A nanobody against the helix and strand face of an acylphosphatase

A glutamate on one of the target's helices stood out at this site, because a whole cluster of residues from the binder's CDR2 loop gathered around it in the starting model. The target was an acylphosphatase from a Candidatus Beckwithbacteria bacterium, and the binder was a nanobody. All structures and binding outcomes here were computed, and none was tested by experiment.

Target sequence: MKKHLNITITGRVQGVGFRFFVKSLATKFNLSGFVKNQINGSVYLEIEGDTPNIEEFLVKIKQGPRNAKVQDFKIEEVKIKNFASFEILR

Starting nanobody: EVQLVESGGGLVQAGGSLRLSCAASGSLSGIILMGWYRQAPGKQRVVVASISSGGYTGYSNSVKGRFTISRDNAKNTVYLQMNSLKPEDTAVYYCWLQLLDSSLYWGQGTQVTVSS

In silico complex, binder last:
């Protein structure tokens, strides 16, 4: 079953390669959407794809890349938007 | 109203084992992830292990191969089996739970002390 999640990640998550890490995993798990840094220091992403792929993605994103310290997730499910690809946004 | 109750911490010698448990109760619909953080003295909390509702697991590199996370869905309980313990594993271990449309819920923590 296909889902769409909006995710806000807080902690030491900017300036540590996090957006590239997210895009790499999203591509690996056939997820579409986007990721961006937010002004308040958080990372925001939206992902769409099959539930099993999203679950694998989430456990890996929770770790983060080597220099990141993920402290909190906020996750919201919303309606499918049918993104065509996964992109890094500014 | 979510309550997380941790147990299983204690003092153990290096090379030993401990099993942590965390029972969740309250308004639990929409569980996405459960897991464990730890906080060593003078350091920030770091992720140790996580498990999804479908059973996918993730581990920090420092514990991979030594620690195993598991869950009992009927009891809403998550476990952390910690083998081959080292002094650097000494920390307060926090159970956490992620619900949909919410921030994380945290337990009170359980102390694990590994002596050399």

Numbering ran sequentially along each chain and followed no antibody scheme. The glutamate was the target's Glu55. Next to it, the binder's CDR1 covered a hydrophobic patch formed by target Leu58, Phe73 and Ile75, while CDR3 followed the target strand from Asp72 to Glu77. The nanobody framework reached target Lys62, Gln63 and Gln71. Each variant was built on the best design so far, called the baseline, and compared with it.

The variant with leucine in place of Ile32, in CDR1, was predicted to bind less tightly than the baseline. The isoleucine had rested against the target's Ile75, whereas the leucine variant could not be placed reliably on the target. The two side chains are equal in size and similarly hydrophobic, so the position of the branch may have mattered.

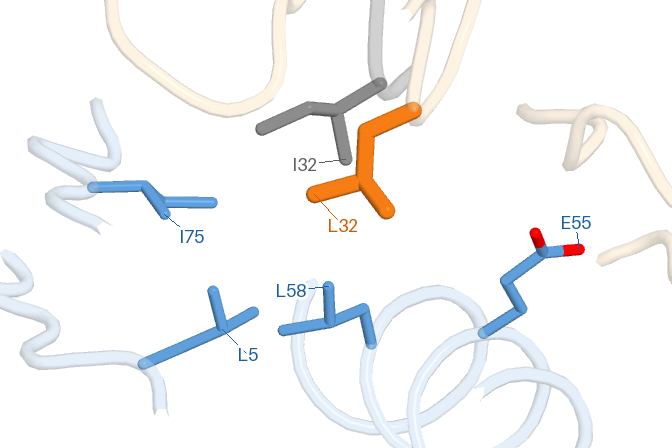
Leucine in place of Ile32 near target Leu5, Glu55, Leu58 and Ile75, with the old side chain gray, the new one orange and the target's residues blue. Dashes in these pictures mark polar contacts in a single prediction; some don't hold up in repeat predictions, and the text doesn't count them.

The predicted effect of aspartate in place of Gly58 in CDR2, together with arginine in place of Ser102 in CDR3, was a large reduction in binding. The glycine had grazed target Val59 and Gln63, and the serine had brushed target Phe73, Lys74 and Ile75. No dependable complex emerged afterward. Both changes put a larger, charged group close to the target, and either could have been responsible.

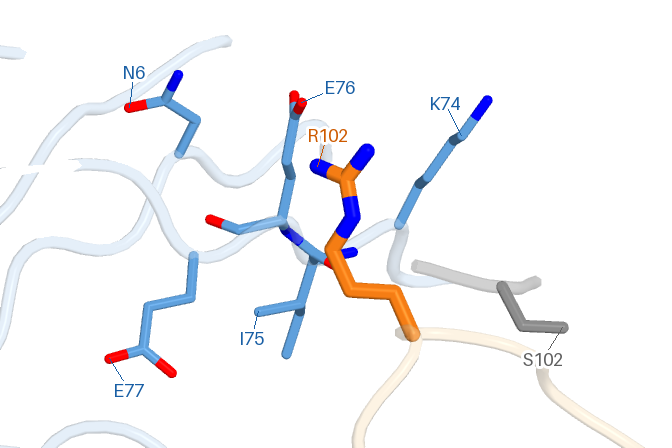
Arginine in place of Ser102, laid onto the baseline pose beside target Lys74, Ile75, Glu76 and Glu77.

With serine in place of Gly54 in CDR2 and arginine in place of Ser103 in CDR3, the computed affinity came out far ahead. Ser54 kept the glycine's backbone hydrogen bond to target Glu55 and added one from its hydroxyl, a natural partner for a carboxylate. Arg103 only skimmed target Phe73, much as the serine had. Elsewhere, binder Ile32, Leu33 and Leu100 gained contact with target Leu58, Lys62 and Leu5 respectively, though Leu100 left target Glu77. The new hydrogen bond was the more obvious explanation, but neither change was tested alone. This variant became the baseline.

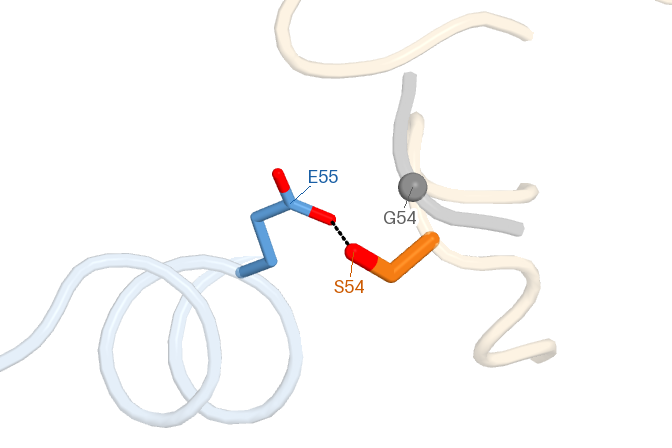
Serine in place of Gly54, beside target Glu55.

With aspartate in place of Ser54 and tyrosine in place of Arg103, the nanobody was modelled as a much inferior binder. Its position on the target became uncertain. Aspartate replaced a hydrogen bond donor with a negative charge beside target Glu55, which suggested repulsion, although the tyrosine near target Phe73 could also have contributed.

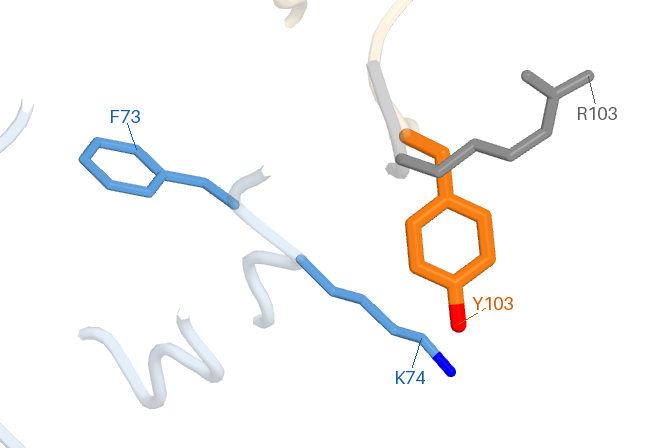
Tyrosine in place of Arg103, laid onto the baseline pose near target Phe73 and Lys74.

The binder with valine in place of Ser53, in CDR2, was expected to bind less avidly than the baseline. Ser53 had hydrogen bonded to target Glu55 in the starting design but by this stage made only glancing contact, and valine did the same. The contacts did not explain the decline.

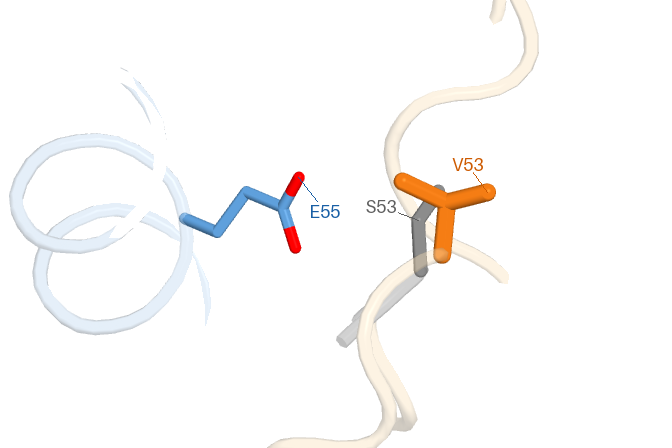
Valine in place of Ser53, near target Glu55.

Threonine in place of both Ser53 and Tyr59, in CDR2, probably made little difference to predicted binding, and the baseline stayed. Position 53 remained at the fringe of target Glu55, and position 59 at the fringe of target Gln63. The tyrosine ring therefore seemed to contribute little, unless the two changes offset each other.

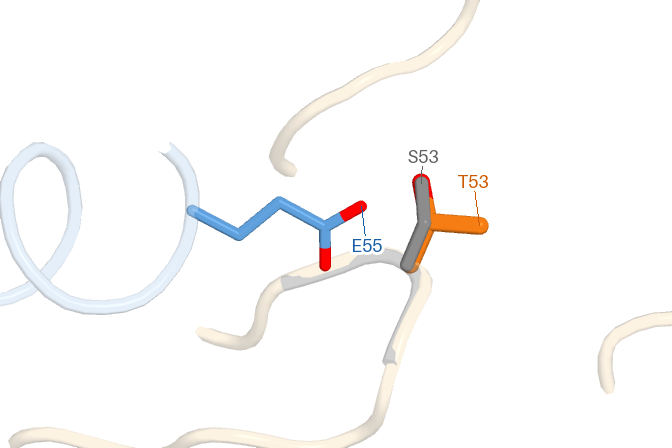
Threonine in place of Ser53, near target Glu55.

The variant with asparagine in place of Ser53 and arginine in place of Tyr59 was predicted to bind far less tightly. Asn53 was as loosely engaged with target Glu55 as the serine, while Arg59 gained a backbone hydrogen bond to target Gln63. However, binder Ile32, Leu33 and Leu100 lost their contacts with target Leu58, Lys62 and Leu5. A bond gained at the rim apparently did not repay looser packing elsewhere.

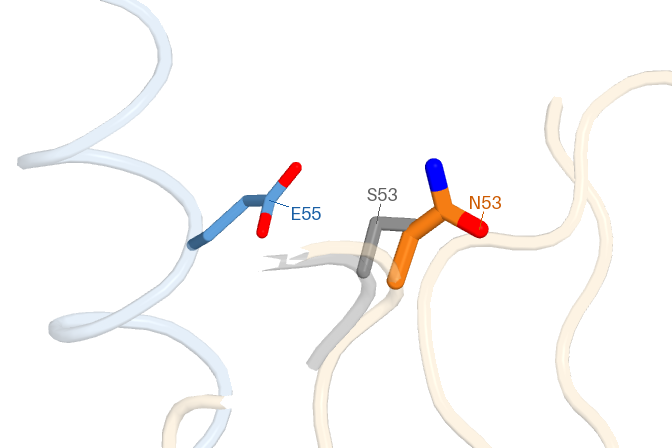
Asparagine in place of Ser53, near target Glu55.

The computed effect of valine in place of Ser53, combined with serine in place of Leu104 in CDR3, was an improvement. Val53 again only grazed target Glu55. Leu104 had lain against target Asp72, and the smaller serine drew back from it. Binder Leu100 formed a backbone hydrogen bond with target Glu77, while binder Asp101 lost its bonds to the backbone of target Ile75 and Glu77. Binder Leu33 traded target Lys62 for Phe73, and binder Tyr37 settled against Lys62.

Because valine alone had been unfavorable on the same baseline, the gain pointed to Ser104. A small polar residue plausibly suited this charged part of the strand better than leucine did. Both changes were carried forward.

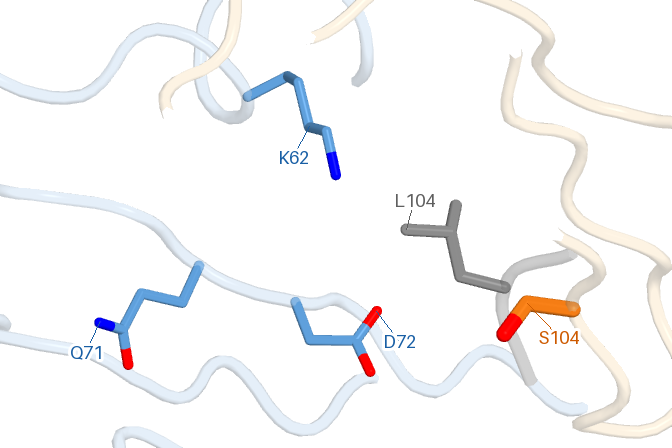
Serine in place of Leu104, with target Lys62, Gln71 and Asp72.

With glycine in place of Gln98, in CDR3, the predicted affinity came out ahead. The glutamine had leaned on target Ile75, and glycine made no lasting contact at all. Binder Ile32 now reached Ile75 instead, binder Leu33 regained target Lys62, and binder Tyr37 rested against target Gln71. Removing a polar side chain seemed to let a hydrophobic neighbor cover the patch. This variant became the baseline.

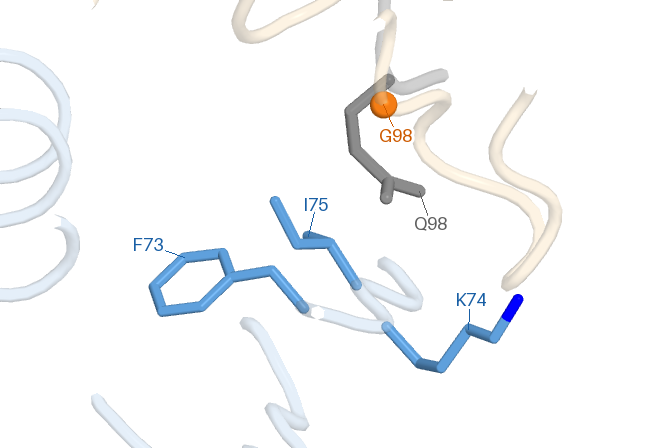
Glycine in place of Gln98, beside target Phe73, Lys74 and Ile75.

With lysine in place of Ile32 and tryptophan in place of Tyr56, in CDR1 and CDR2 respectively, the nanobody was expected to prove a far poorer binder. Ile32 had bridged target Glu55, Leu58 and Ile75, and Tyr56 had lain over target Pro52, Glu55 and Glu56. The variant had no well-defined binding position. A charge on the hydrophobic patch was a likely liability, but the bulkier ring could not be cleared of blame.

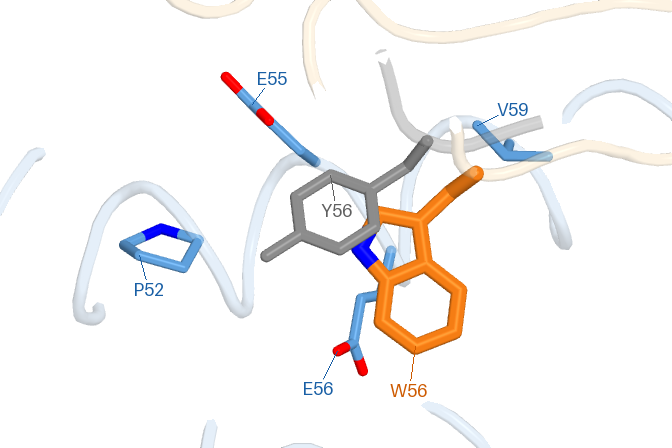
Tryptophan in place of Tyr56, with target Pro52, Glu55, Glu56 and Val59.

The binder with threonine in place of Leu33, in CDR1, was predicted to bind much less avidly. Leucine had sat among target Leu58, Lys62 and Phe73, where helix met strand, and without it the model found no trustworthy arrangement. Threonine is shorter and partly polar, so it presumably left this nonpolar spot underfilled.

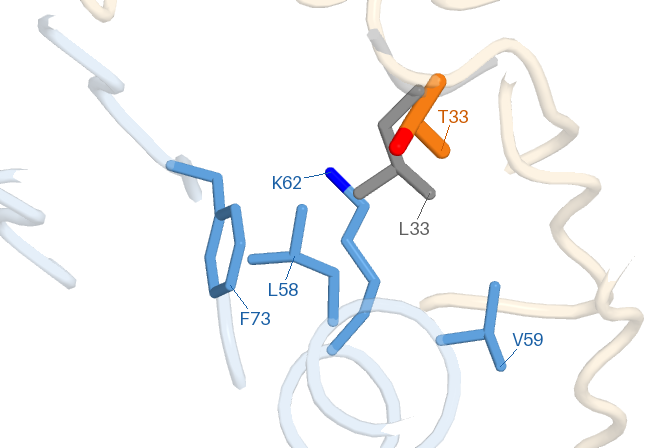
Threonine in place of Leu33, laid onto the baseline pose among target Leu58, Val59, Lys62 and Phe73.

Leucine in place of Gly58, in CDR2, probably impaired binding severely, according to the prediction. The glycine had only brushed target Val59 and Gln63, yet the leucine variant could not be docked convincingly. Together with the earlier aspartate variant, this suggested that there was little room for a side chain against the helix, or that the binder's backbone needed glycine here.

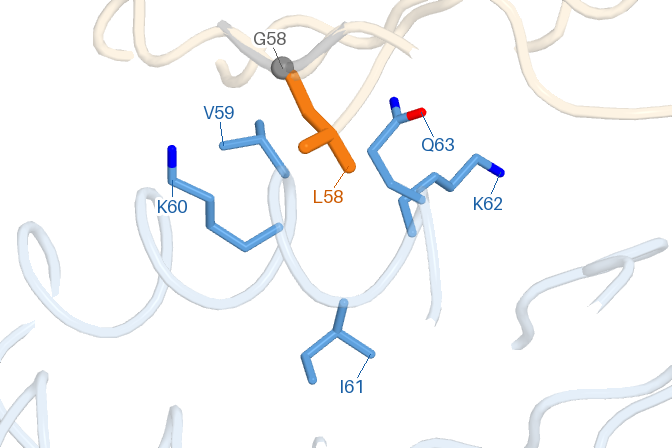
Leucine in place of Gly58, laid onto the baseline pose along target Val59 to Gln63.

The variant with phenylalanine in place of Leu33 and aspartate in place of Ser54 was computed to bind far less tightly. Neither the leucine's fit among target Leu58, Lys62 and Phe73 nor the serine's bonding to target Glu55 had a reliable counterpart in the new model. The ring may have been too large, but Asp54 had already appeared in a much poorer variant, so phenylalanine could not be judged separately.

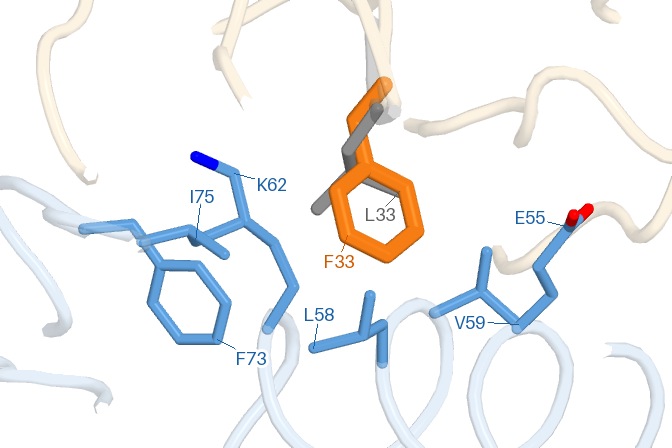
Phenylalanine in place of Leu33, laid onto the baseline pose near target Leu58, Lys62, Phe73 and Ile75.

The modelled effect of glutamate in place of Ser102 and tyrosine in place of Ser104, both in CDR3, was a steep reduction in binding. In the baseline, Ser102 shared a backbone hydrogen bond with target Ile75, and Ser104 was hydrogen bonded to target Lys74. The variant's placement was uncertain. Larger side chains may have crowded the loop away from the strand, and the glutamate also brought negative charge near target Glu76.

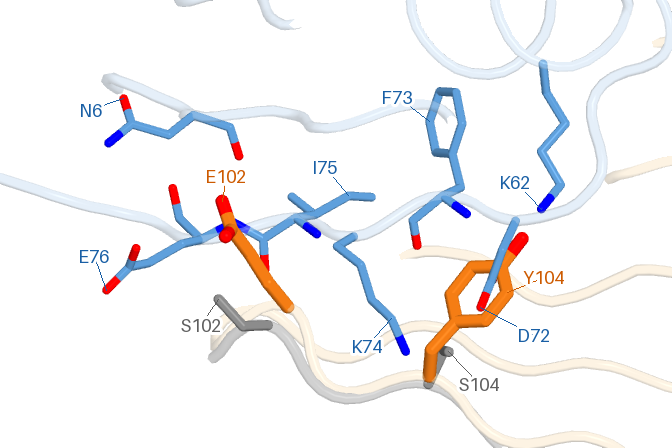
Glutamate in place of Ser102 and tyrosine in place of Ser104, laid onto the baseline pose along target Asp72 to Glu76.

With arginine in place of Tyr56 and proline in place of Ser102, the expected affinity came out far behind. No credible complex formed, although arginine might have seemed a match for target Glu55 and Glu56. It gave up the aromatic ring over target Pro52, while proline lacks the backbone NH that may have served in pairing with target Ile75. Either loss could have accounted for the result.

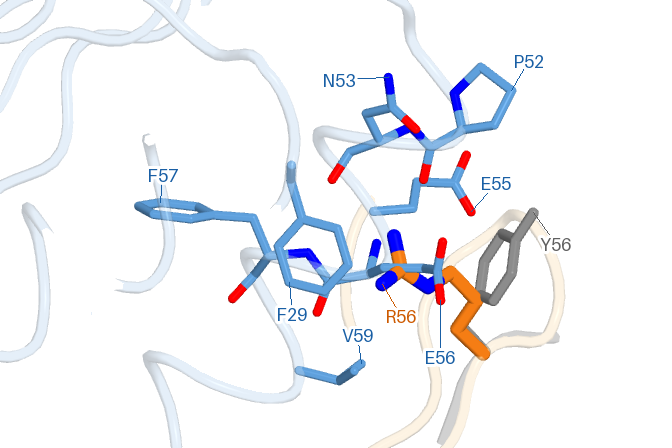
Arginine in place of Tyr56, laid onto the baseline pose near target Pro52, Glu55, Glu56 and Val59.

With phenylalanine in place of Tyr56, the nanobody was predicted to be a roughly equivalent binder, and the baseline stayed. The ring still covered target Pro52, Glu55 and Glu56, and it also reached Val59. The tyrosine hydroxyl thus appeared dispensable.

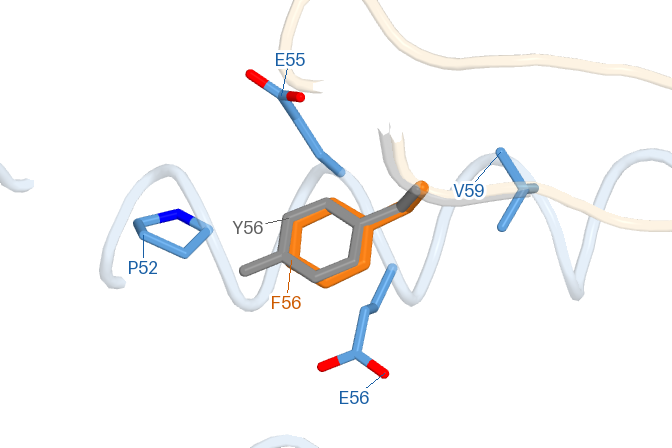
Phenylalanine in place of Tyr56, with target Pro52, Glu55, Glu56 and Val59.

The best design overall carried Val53, Ser54, Gly98, Arg103 and Ser104. It was predicted to bind far better than the starting nanobody, and its interface was modelled with confidence.

Final nanobody: EVQLVESGGGLVQAGGSLRLSCAASGSLSGIILMGWYRQAPGKQRVVVASISVSGYTGYSNSVKGRFTISRDNAKNTVYLQMNSLKPEDTAVYYCWLGLLDSRSYWGQGTQVTVSS

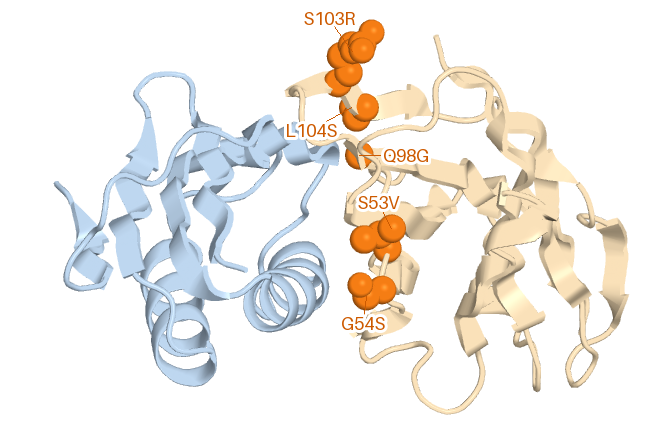
The whole final complex, with the target pale blue, the binder pale orange and the side chains that differ from the start as orange spheres.

The predictions favored aliphatic side chains over the target's Leu58, Phe73 and Ile75, specifically binder Ile32 and Leu33, with glycine at binder position 98 leaving them room. At target Glu55 they favored small hydroxyl donors, binder Ser52 and Ser54, alongside a tyrosine or phenylalanine ring at binder position 56. Along the target strand they favored backbone pairing through binder Leu100 and Ser102, with a small polar residue at binder position 104 near target Lys74. Binder Tyr37, Arg45, Val47, Ser60 and Trp96 held the region around target Lys62, Gln63 and Gln71, but were never varied.

The clearest things to avoid, by prediction, were a bulky side chain at binder position 58, a short polar one at 33, and even a shift in branching at 32. Aspartate at binder position 54, lysine at 32, and large residues or proline at 102 also looked unfavorable, though each was seen only alongside another change.